Client: The target is a MoaD/ThiS family protein from Gallionellaceae, and the binder is an 82-residue minibinder.
Target sequence: MNKFFRSLFGFSLESRHEIEIMYFGRVSDFLMMTSERVGISMEKYTLEQMLNRLRKRGDRWAYELDNSYVICLINGKNALLSDNLKAGDEVGIYSRESMFEM
Starting binder sequence: MFEQLKAFAEKFFAGIEEEDLNPLQREAYASVRALFARLEAAHREGSEEGREEYERVLPSFSRFARFLHRLVFGHPLEEALA

Modelled complex:
Amino acid sequence: MNKFFRSLFGFSLESRHEIEIMYFGRVSDFLMMTSERVGISMEKYTLEQMLNRLRKRGDRWAYELDNSYVICLINGKNALLSDNLKAGDEVGIYSRESMFEM
Amino acid sequence: MFEQLKAFAEKFFAGIEEEDLNPLQREAYASVRALFARLEAAHREGSEEGREEYERVLPSFSRFARFLHRLVFGHPLEEALA
């Protein structure tokens, strides 16, 4: 493994009980955030529970992250709201309307 | 440091045909391109503000590049770099 690549990708060192969330398109723009790490607060933690936590941050979060308005991927694969999350998971959140307007 | 990043990015983008991407992949591709452009601009500026921007954006570039690679190729970027 090249030392440069370890340094470049080492910025996302494994964190105890955390996941990474990446926001795309309209979601990123309206939340004014591209990505973040968030803690897993439960032993059994689902995608829906994660979204509920994010929505509680405020009205903008509740509106933009409504289940009917977003598409979520876990580790690059289509995800269900009932899917469990574990430490190190990468969640991508997209706007359904942005995808259809392309 | 930037020269190594640029060499990585050029190879990384050369391996992905934008016209073959589905909408989700294309959105992620656009994000990675935009983040790299910000890194490039920040480096070129050469100011304290530029250095702060570069350091702020670099982790995001890394995360999004890994996400895009997995989304397009179905396996971690780290395996491709091994």
């Amino acid at each position: 493994m090249n030392k440069f690549f370890r340094s470049l990708f080492g910025f996302s060192l494994e964190s105890r009980h955390e996941i990474e969330i990446m926001y795309f398109g309209r979601v990123s723009d309206f939340l004014m955030m591209t990505s973040e790490r968030v803690g897993i607060s439960m032993e059994k933690y689902t995608l829906e529970q994660m979204l509920n936590r994010l929505r509680k941050r405020g009205d903008r979060w509740a509106y933009e992250l409504d289940n009917s308005y977003v598409i979520c991927l876990i580790n690059g694969k289509n995800a269900l709201l009932s899917d469990n999350l574990k430490a190190g998971d990468e969640v991508g959140i997209y706007s359904r309307e942005s995808m259809f307007e392309m | 440091m930037f020269e190594q990043l640029k060499a990585f990015a050029e190879k990384f983008f050369a391996g992905i045909e934008e016209e073959d991407l589905n909408p989700l992949q294309r959105e992620a591709y656009a994000s990675v391109r935009a983040l790299f452009a910000r890194l490039e601009a920040a480096h070129r500026e050469g100011s304290e503000e530029g250095r702060e921007e570069y350091e702020r954006v670099l982790p995001s570039f890394s995360r999004f590049a890994r996400f895009l690679h997995r989304l397009v190729f179905g396996h971690p970027l780290e395996e491709a770099l091994a």
Every structure and every outcome discussed here is computed by a prediction model; no assay has measured any of it.

Client: Trial 1 makes two replacements in the binder, F8Y/L24E. F8, in helix 1, packs against the target's F5 and F9. L24, in helix 2, sits against the target's L73, Y94 and M99, and its backbone hydrogen-bonds to Y94. What happens?

Consultant: The pair is predicted to destabilize the complex, so the starting design remains the baseline. Both new side chains keep the old contacts, and E24 keeps the backbone hydrogen bond. A likely reason is that E24 brings a charge into a largely greasy patch, though the trial can't separate its effect from that of Y8.

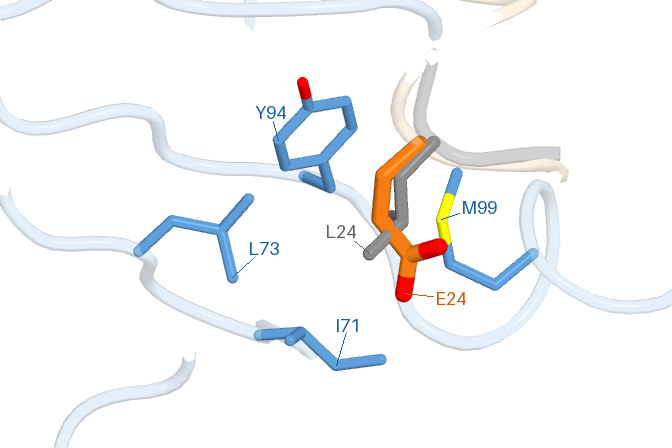
Close-up of L24E: old side chain gray, new one orange, and target residues I71, L73, Y94 and M99 blue. Only one of the repeated predictions is pictured each time, with dashes for its possible hydrogen bonds; some don't hold up in repeat predictions, and the text doesn't count them.

Client: Trial 2 is M1D, at the binder's first residue. M1 lies in a loop and only grazes the target's F4. Does an acid there matter?

Consultant: It is predicted to stabilize the complex, and D1 joins the baseline. The contact hardly differs, since D1 also just grazes F4. The contacts therefore leave this predicted gain unexplained.

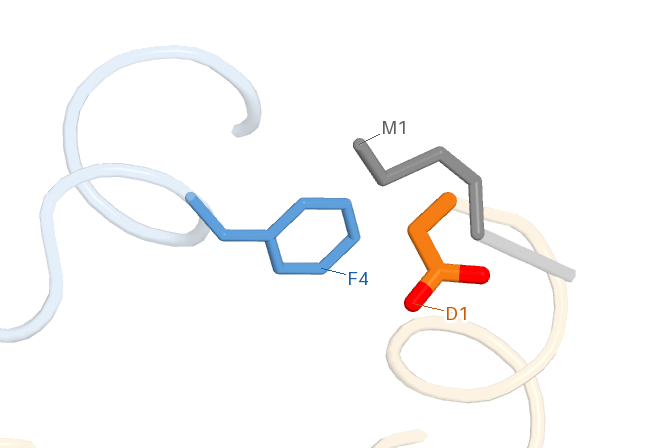
Close-up of M1D, with the target's F4.

Client: Trial 3 moves to helix 4 with L77F/E78D. In the binder, L77 packs against the target's F9, and E78 rests on the target's F11. How does the pair fare?

Consultant: A predicted loss, and the baseline stands. F77 still reaches F9, but D78 has no lasting contact with the target, perhaps because its side chain is shorter than glutamate's. The salt bridge between the binder's R63 and the target's E20 also disappears. Which replacement costs more is unknown.

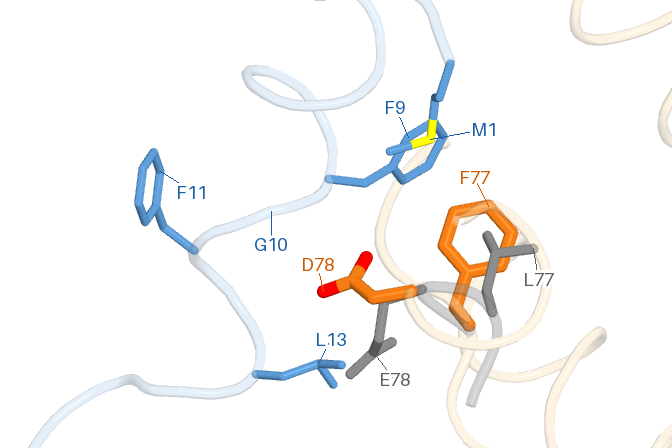
Close-up of L77F/E78D, with target residues M1, F9, G10, F11 and L13.

Client: Trial 4 is E27L/F67L. E27, in helix 2, packs on the target's F24, Y94 and M99 and hydrogen-bonds to the backbone of G25. F67, in helix 3, covers a wide area of the target: M22, F24, L73, E90, G92 and Y94. Can leucine serve at both positions?

Consultant: The complex is predicted to be destabilized, and the baseline is unchanged. L27 touches F24, Y94 and M102 but loses the hydrogen bond to G25. L67 keeps only M22 and F24. Elsewhere, the binder's L24 loses its backbone hydrogen bond to Y94, while A28 and S31 come away from F24. Leucine is smaller than phenylalanine and has no charge to replace glutamate's, which may explain the result, but the two effects are not separated.

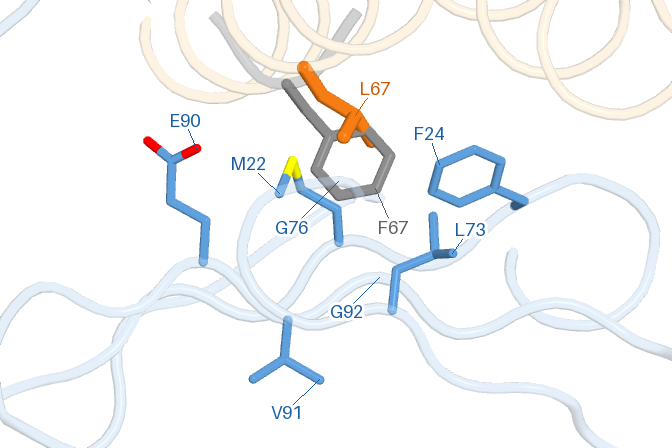
Close-up of F67L, with target residues M22, F24, L73, G76, E90, V91 and G92.

Client: Trial 5 is R56Q, in the binder's helix 3. R56 has no steady contact with the target. Does removing its charge change anything?

Consultant: There is no clear predicted change, and R56 stays in the baseline. Q56 has no steady contact either, which fits a position away from the interface.

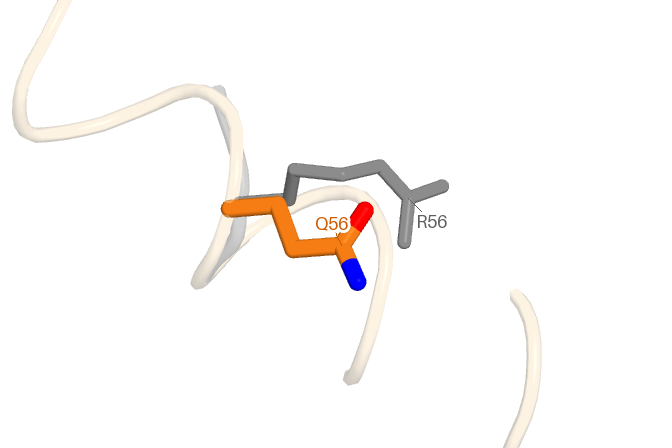
Close-up of R56Q, where no target residue is close enough to be drawn.

Client: Trial 6 returns to two positions already touched, with E27Q/L77F. In the baseline, E27 packs on the target's F24, Y94 and M99 and hydrogen-bonds to G25's backbone, while L77 packs on F9. Is glutamine close enough to glutamate?

Consultant: Together these replacements bring a large predicted loss, so neither is kept. Q27 holds only Y94, while F77 still packs on F9. The binder's S60 loses its hydrogen bond to T34, R63 leaves M22, and R66 loses its salt bridge with E20. Glutamine is nearly glutamate's size but uncharged, so the missing charge may contribute; F77's share can't be told apart.

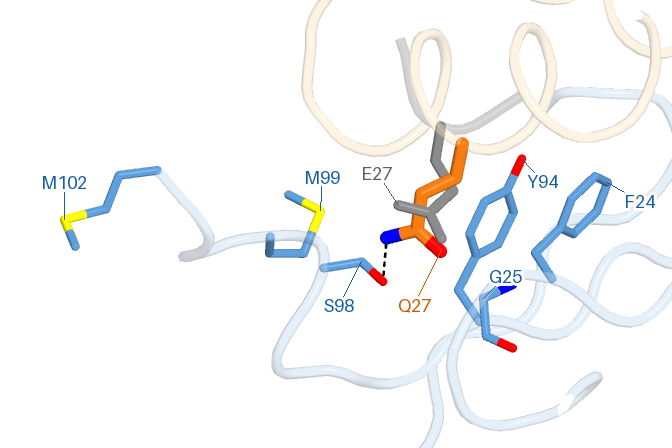
Close-up of E27Q, with target residues F24, G25, Y94, S98, M99 and M102.

Client: Trial 7 is S62D/F64P, both in helix 3. The binder's S62 hydrogen-bonds to the backbone of the target's L8 and packs on L8 and F9. F64 packs on M22, F24, T34 and S35. What do an acid and a proline do here?

Consultant: They are predicted to destabilize the complex severely, and the baseline holds. Neither new residue is placed reliably enough for its contacts to be read. Proline commonly disrupts helices, a plausible cause, but D62 arrives with it and its own effect is unknown.

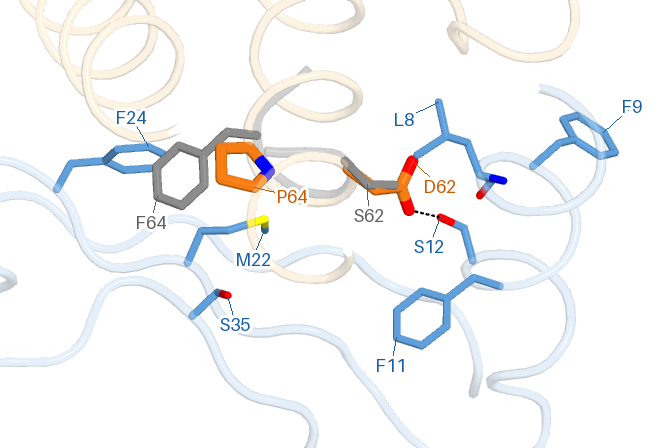
Close-up of S62D/F64P, with target residues L8, F9, F11, S12, M22, F24 and S35.

Client: Trial 8 tests the binder's E27 alone, as E27W. The glutamate still packs on the target's F24, Y94 and M99 and hydrogen-bonds to G25's backbone. Could a large aromatic side chain do better beside F24 and Y94?

Consultant: No: the predicted loss is large, and E27 remains. The model does not settle on a dependable position for W27, so there are no new contacts to interpret. Tryptophan is much bulkier than glutamate and carries no charge, so it may simply suit this spot poorly.

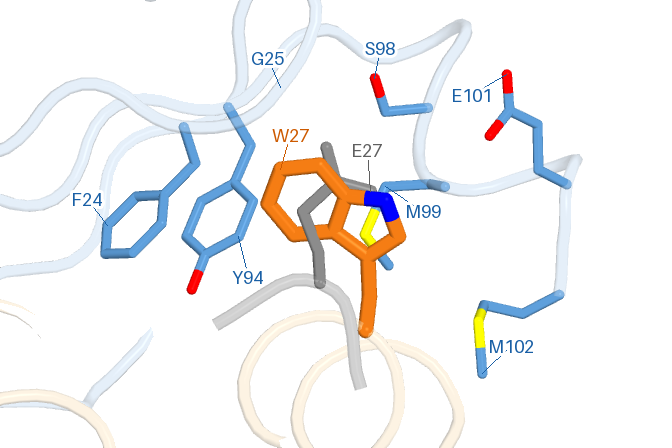
Close-up of E27W, with target residues F24, G25, Y94, S98, M99, E101 and M102.

Client: Trial 9 replaces the aspartate now at the binder's first position: D1Y. D1 only grazes the target's F4. Would an aromatic ring make more of that neighbor?

Consultant: It does touch more, yet the complex is predicted to be destabilized, and D1 stays. Y1 packs on F4, while the binder's R63 loses its salt bridge with E20. That distant loss may matter, but the local contact does not account for the result.

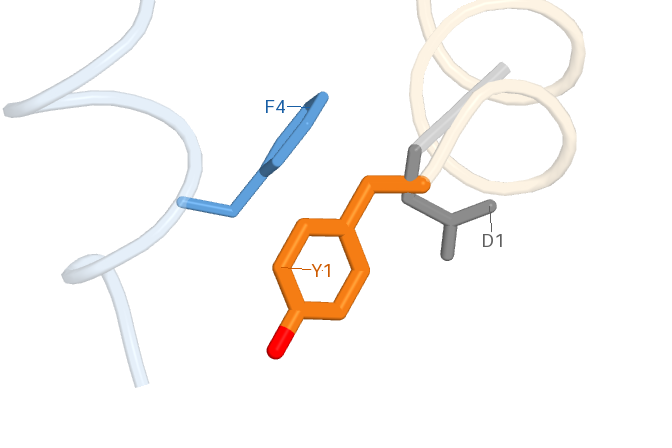
Close-up of D1Y, with the target's F4.

Client: Trial 10 is A65V/H75T. A65, in the binder's helix 3, barely meets the target's F9, and H75, in a loop, has no steady contact. Is there anything to gain?

Consultant: A predicted gain, and both replacements enter the baseline. V65 now packs on F9, while T75 still has no steady contact. The larger hydrophobic side chain at 65 is the likelier source, but T75 has not been tested alone.

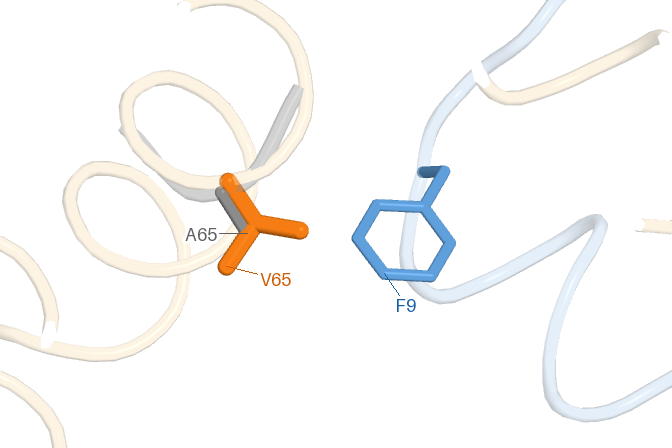
Close-up of A65V, with the target's F9.

Client: Trial 11 is F64Q, in the binder's helix 3. F64 packs on the target's M22, F24 and T34. Does a polar side chain fit there?

Consultant: This replacement is predicted to stabilize the complex, and Q64 becomes part of the baseline. Q64 still packs on M22 and F24 and adds a hydrogen bond to T34's backbone, which probably helps. Nearby, the binder's L35 gains contact with T34. E27 now packs on G25, but gives up its hydrogen bond there and its packing on F24 and M99.

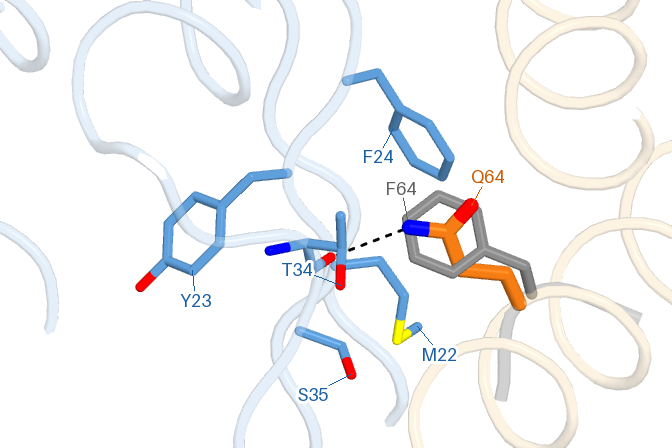
Close-up of F64Q, with target residues M22, Y23, F24, T34 and S35.

Client: Trial 12 is Q4E, in helix 1. The binder's Q4 packs on the target's F4. Does adding a negative charge matter?

Consultant: No clear change is predicted, and Q4 is retained. E4 also packs on F4, and the binder's E27 regains F24. The two side chains are similar in size, which may be why they serve equally well.

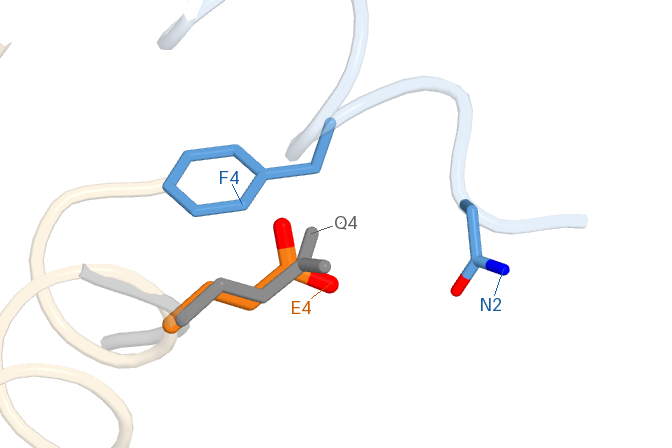
Close-up of Q4E, with target residues N2 and F4.

Client: Trial 13 is F8K. The binder's F8 still packs on the target's F5 and F9. Can lysine take over?

Consultant: It is predicted to destabilize the complex by a wide margin, so F8 stays. K8 only brushes F9. The binder's Q4 loses F4, and both S62 and R66 lose F9, although R63 gains contact with R37. A charged side chain is a poor substitute for an aromatic ring between two phenylalanines.

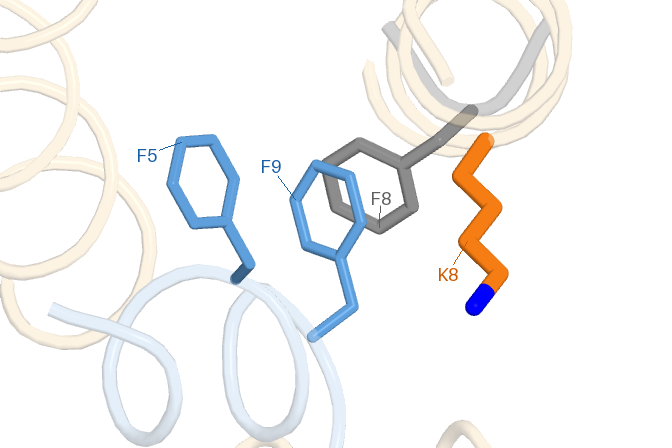
Close-up of F8K, with target residues F5 and F9.

Client: Trial 14 is R63N, in helix 3. The binder's R63 packs on the target's E20, S35 and E36 and hydrogen-bonds to S35, but lies close to R37, which has the same charge. Does a neutral residue relieve that?

Consultant: Any relief is not enough: a predicted loss, with R63 kept. N63 retains the hydrogen bond to S35 and packs on M22, but no longer touches E20 or E36. Losing a positive charge beside two acids is a reasonable explanation.

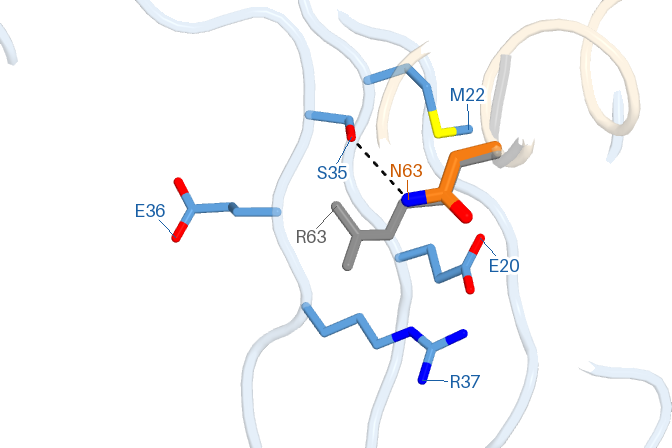
Close-up of R63N, with target residues E20, M22, S35, E36 and R37.

Client: Trial 15 is F8I, which keeps the binder's position 8 hydrophobic. F8 packs on the target's F5 and F9. Is greasiness enough?

Consultant: Apparently not, as the complex is predicted to be destabilized, and the baseline keeps F8. I8 still packs on both phenylalanines, and R63 even gains a salt bridge with E20, while S62 loses L8. Isoleucine lacks an aromatic ring, which may be what F5 and F9 favor.

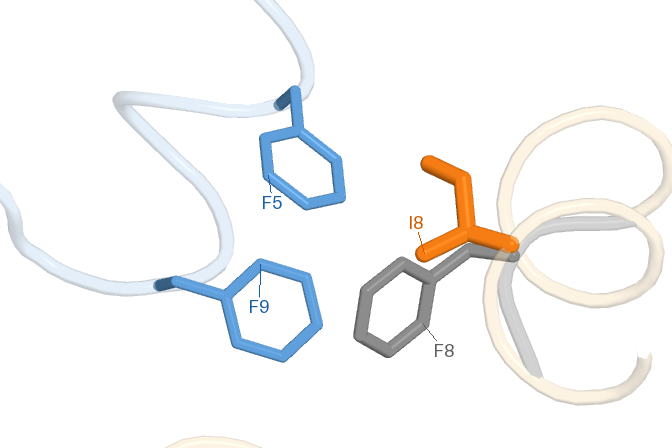
Close-up of F8I, with target residues F5 and F9.

Client: Trial 16 is E78M, in helix 4. The binder's E78 packs on the target's F11. Would a hydrophobic side chain hold on better?

Consultant: The prediction shows no clear difference, so E78 stays. M78 packs on M1, F9 and G10 instead. However, the binder's L77 and L81 lose F11, and L5 loses L8, so the new contacts may be offset by the lost ones.

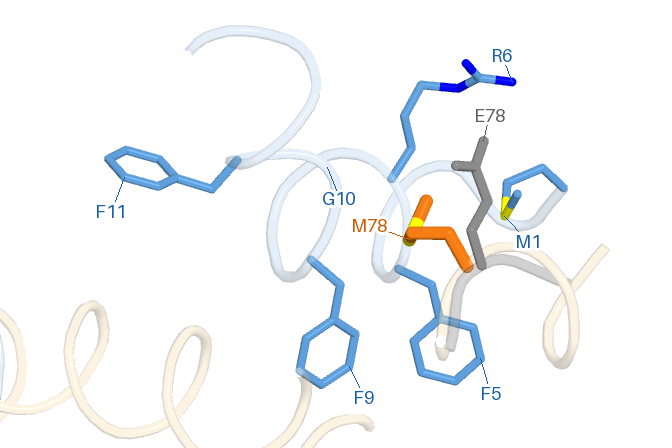
Close-up of E78M, with target residues M1, F5, R6, F9, G10 and F11.

Client: Trial 17 is Q64E. The binder's Q64 packs on the target's M22 and F24 and hydrogen-bonds to T34's backbone. Does the matching acid work as well?

Consultant: Far from it: a large predicted loss, and Q64 remains. E64 still packs on M22 and F24 but loses the hydrogen bond to T34, and L35 loses T34 too. E27 regains F24 and its hydrogen bond to G25, without rescuing the design. A charge in place of a neutral amide probably costs more here than the similar shape saves.

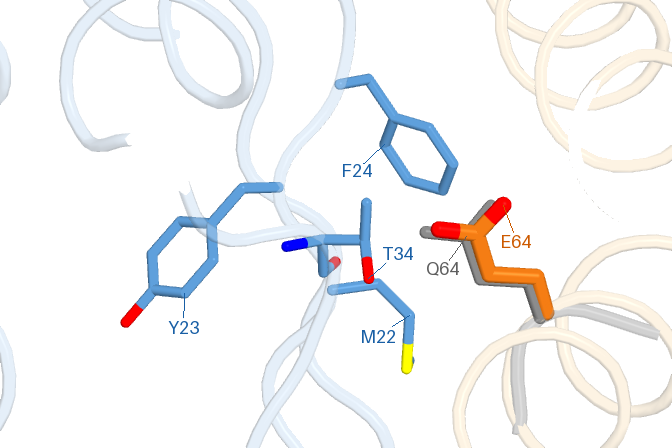
Close-up of Q64E, with target residues M22, Y23, F24 and T34.

Client: Which design is the overall best?

Consultant: The one from trial 11, carrying M1D, A65V/H75T and F64Q. It is predicted to be far more stable in complex than the start.
Final binder sequence: DFEQLKAFAEKFFAGIEEEDLNPLQREAYASVRALFARLEAAHREGSEEGREEYERVLPSFSRQVRFLHRLVFGTPLEEALA

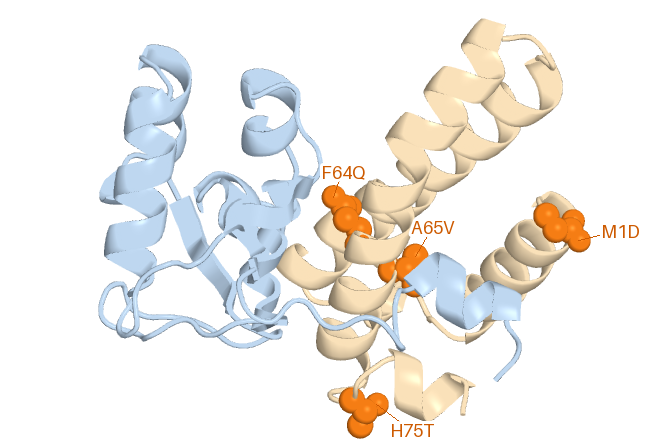
The whole final complex, with the target pale blue, the binder pale orange, and side chains that differ from the start as orange spheres.

Client: What does this target want from a binder?

Consultant: The predictions favor an aromatic residue at binder position 8, against the target's F5 and F9: isoleucine is worse and lysine much worse, while tyrosine was tried only alongside L24E. Next to it, a modest hydrophobic residue at 65 appears useful against F9, though that gain is shared with H75T.

At 64, a neutral polar side chain that reaches T34's backbone while covering M22 and F24 is favored over phenylalanine, and glutamate should be avoided. At 63, arginine suits the acids E20 and E36 better than asparagine does. At 27, keep glutamate: tryptophan alone is predicted to be very costly, and leucine and glutamine appear only in losing pairs.

The predictions also lean toward keeping L24, S62, F67 and L77, but their replacements were tested only in pairs, so that advice is tentative. Positions 4, 56 and 78 tolerate the single changes tried. At position 1, aspartate is favored over methionine and tyrosine, for reasons the contacts don't show. More contact is not always better.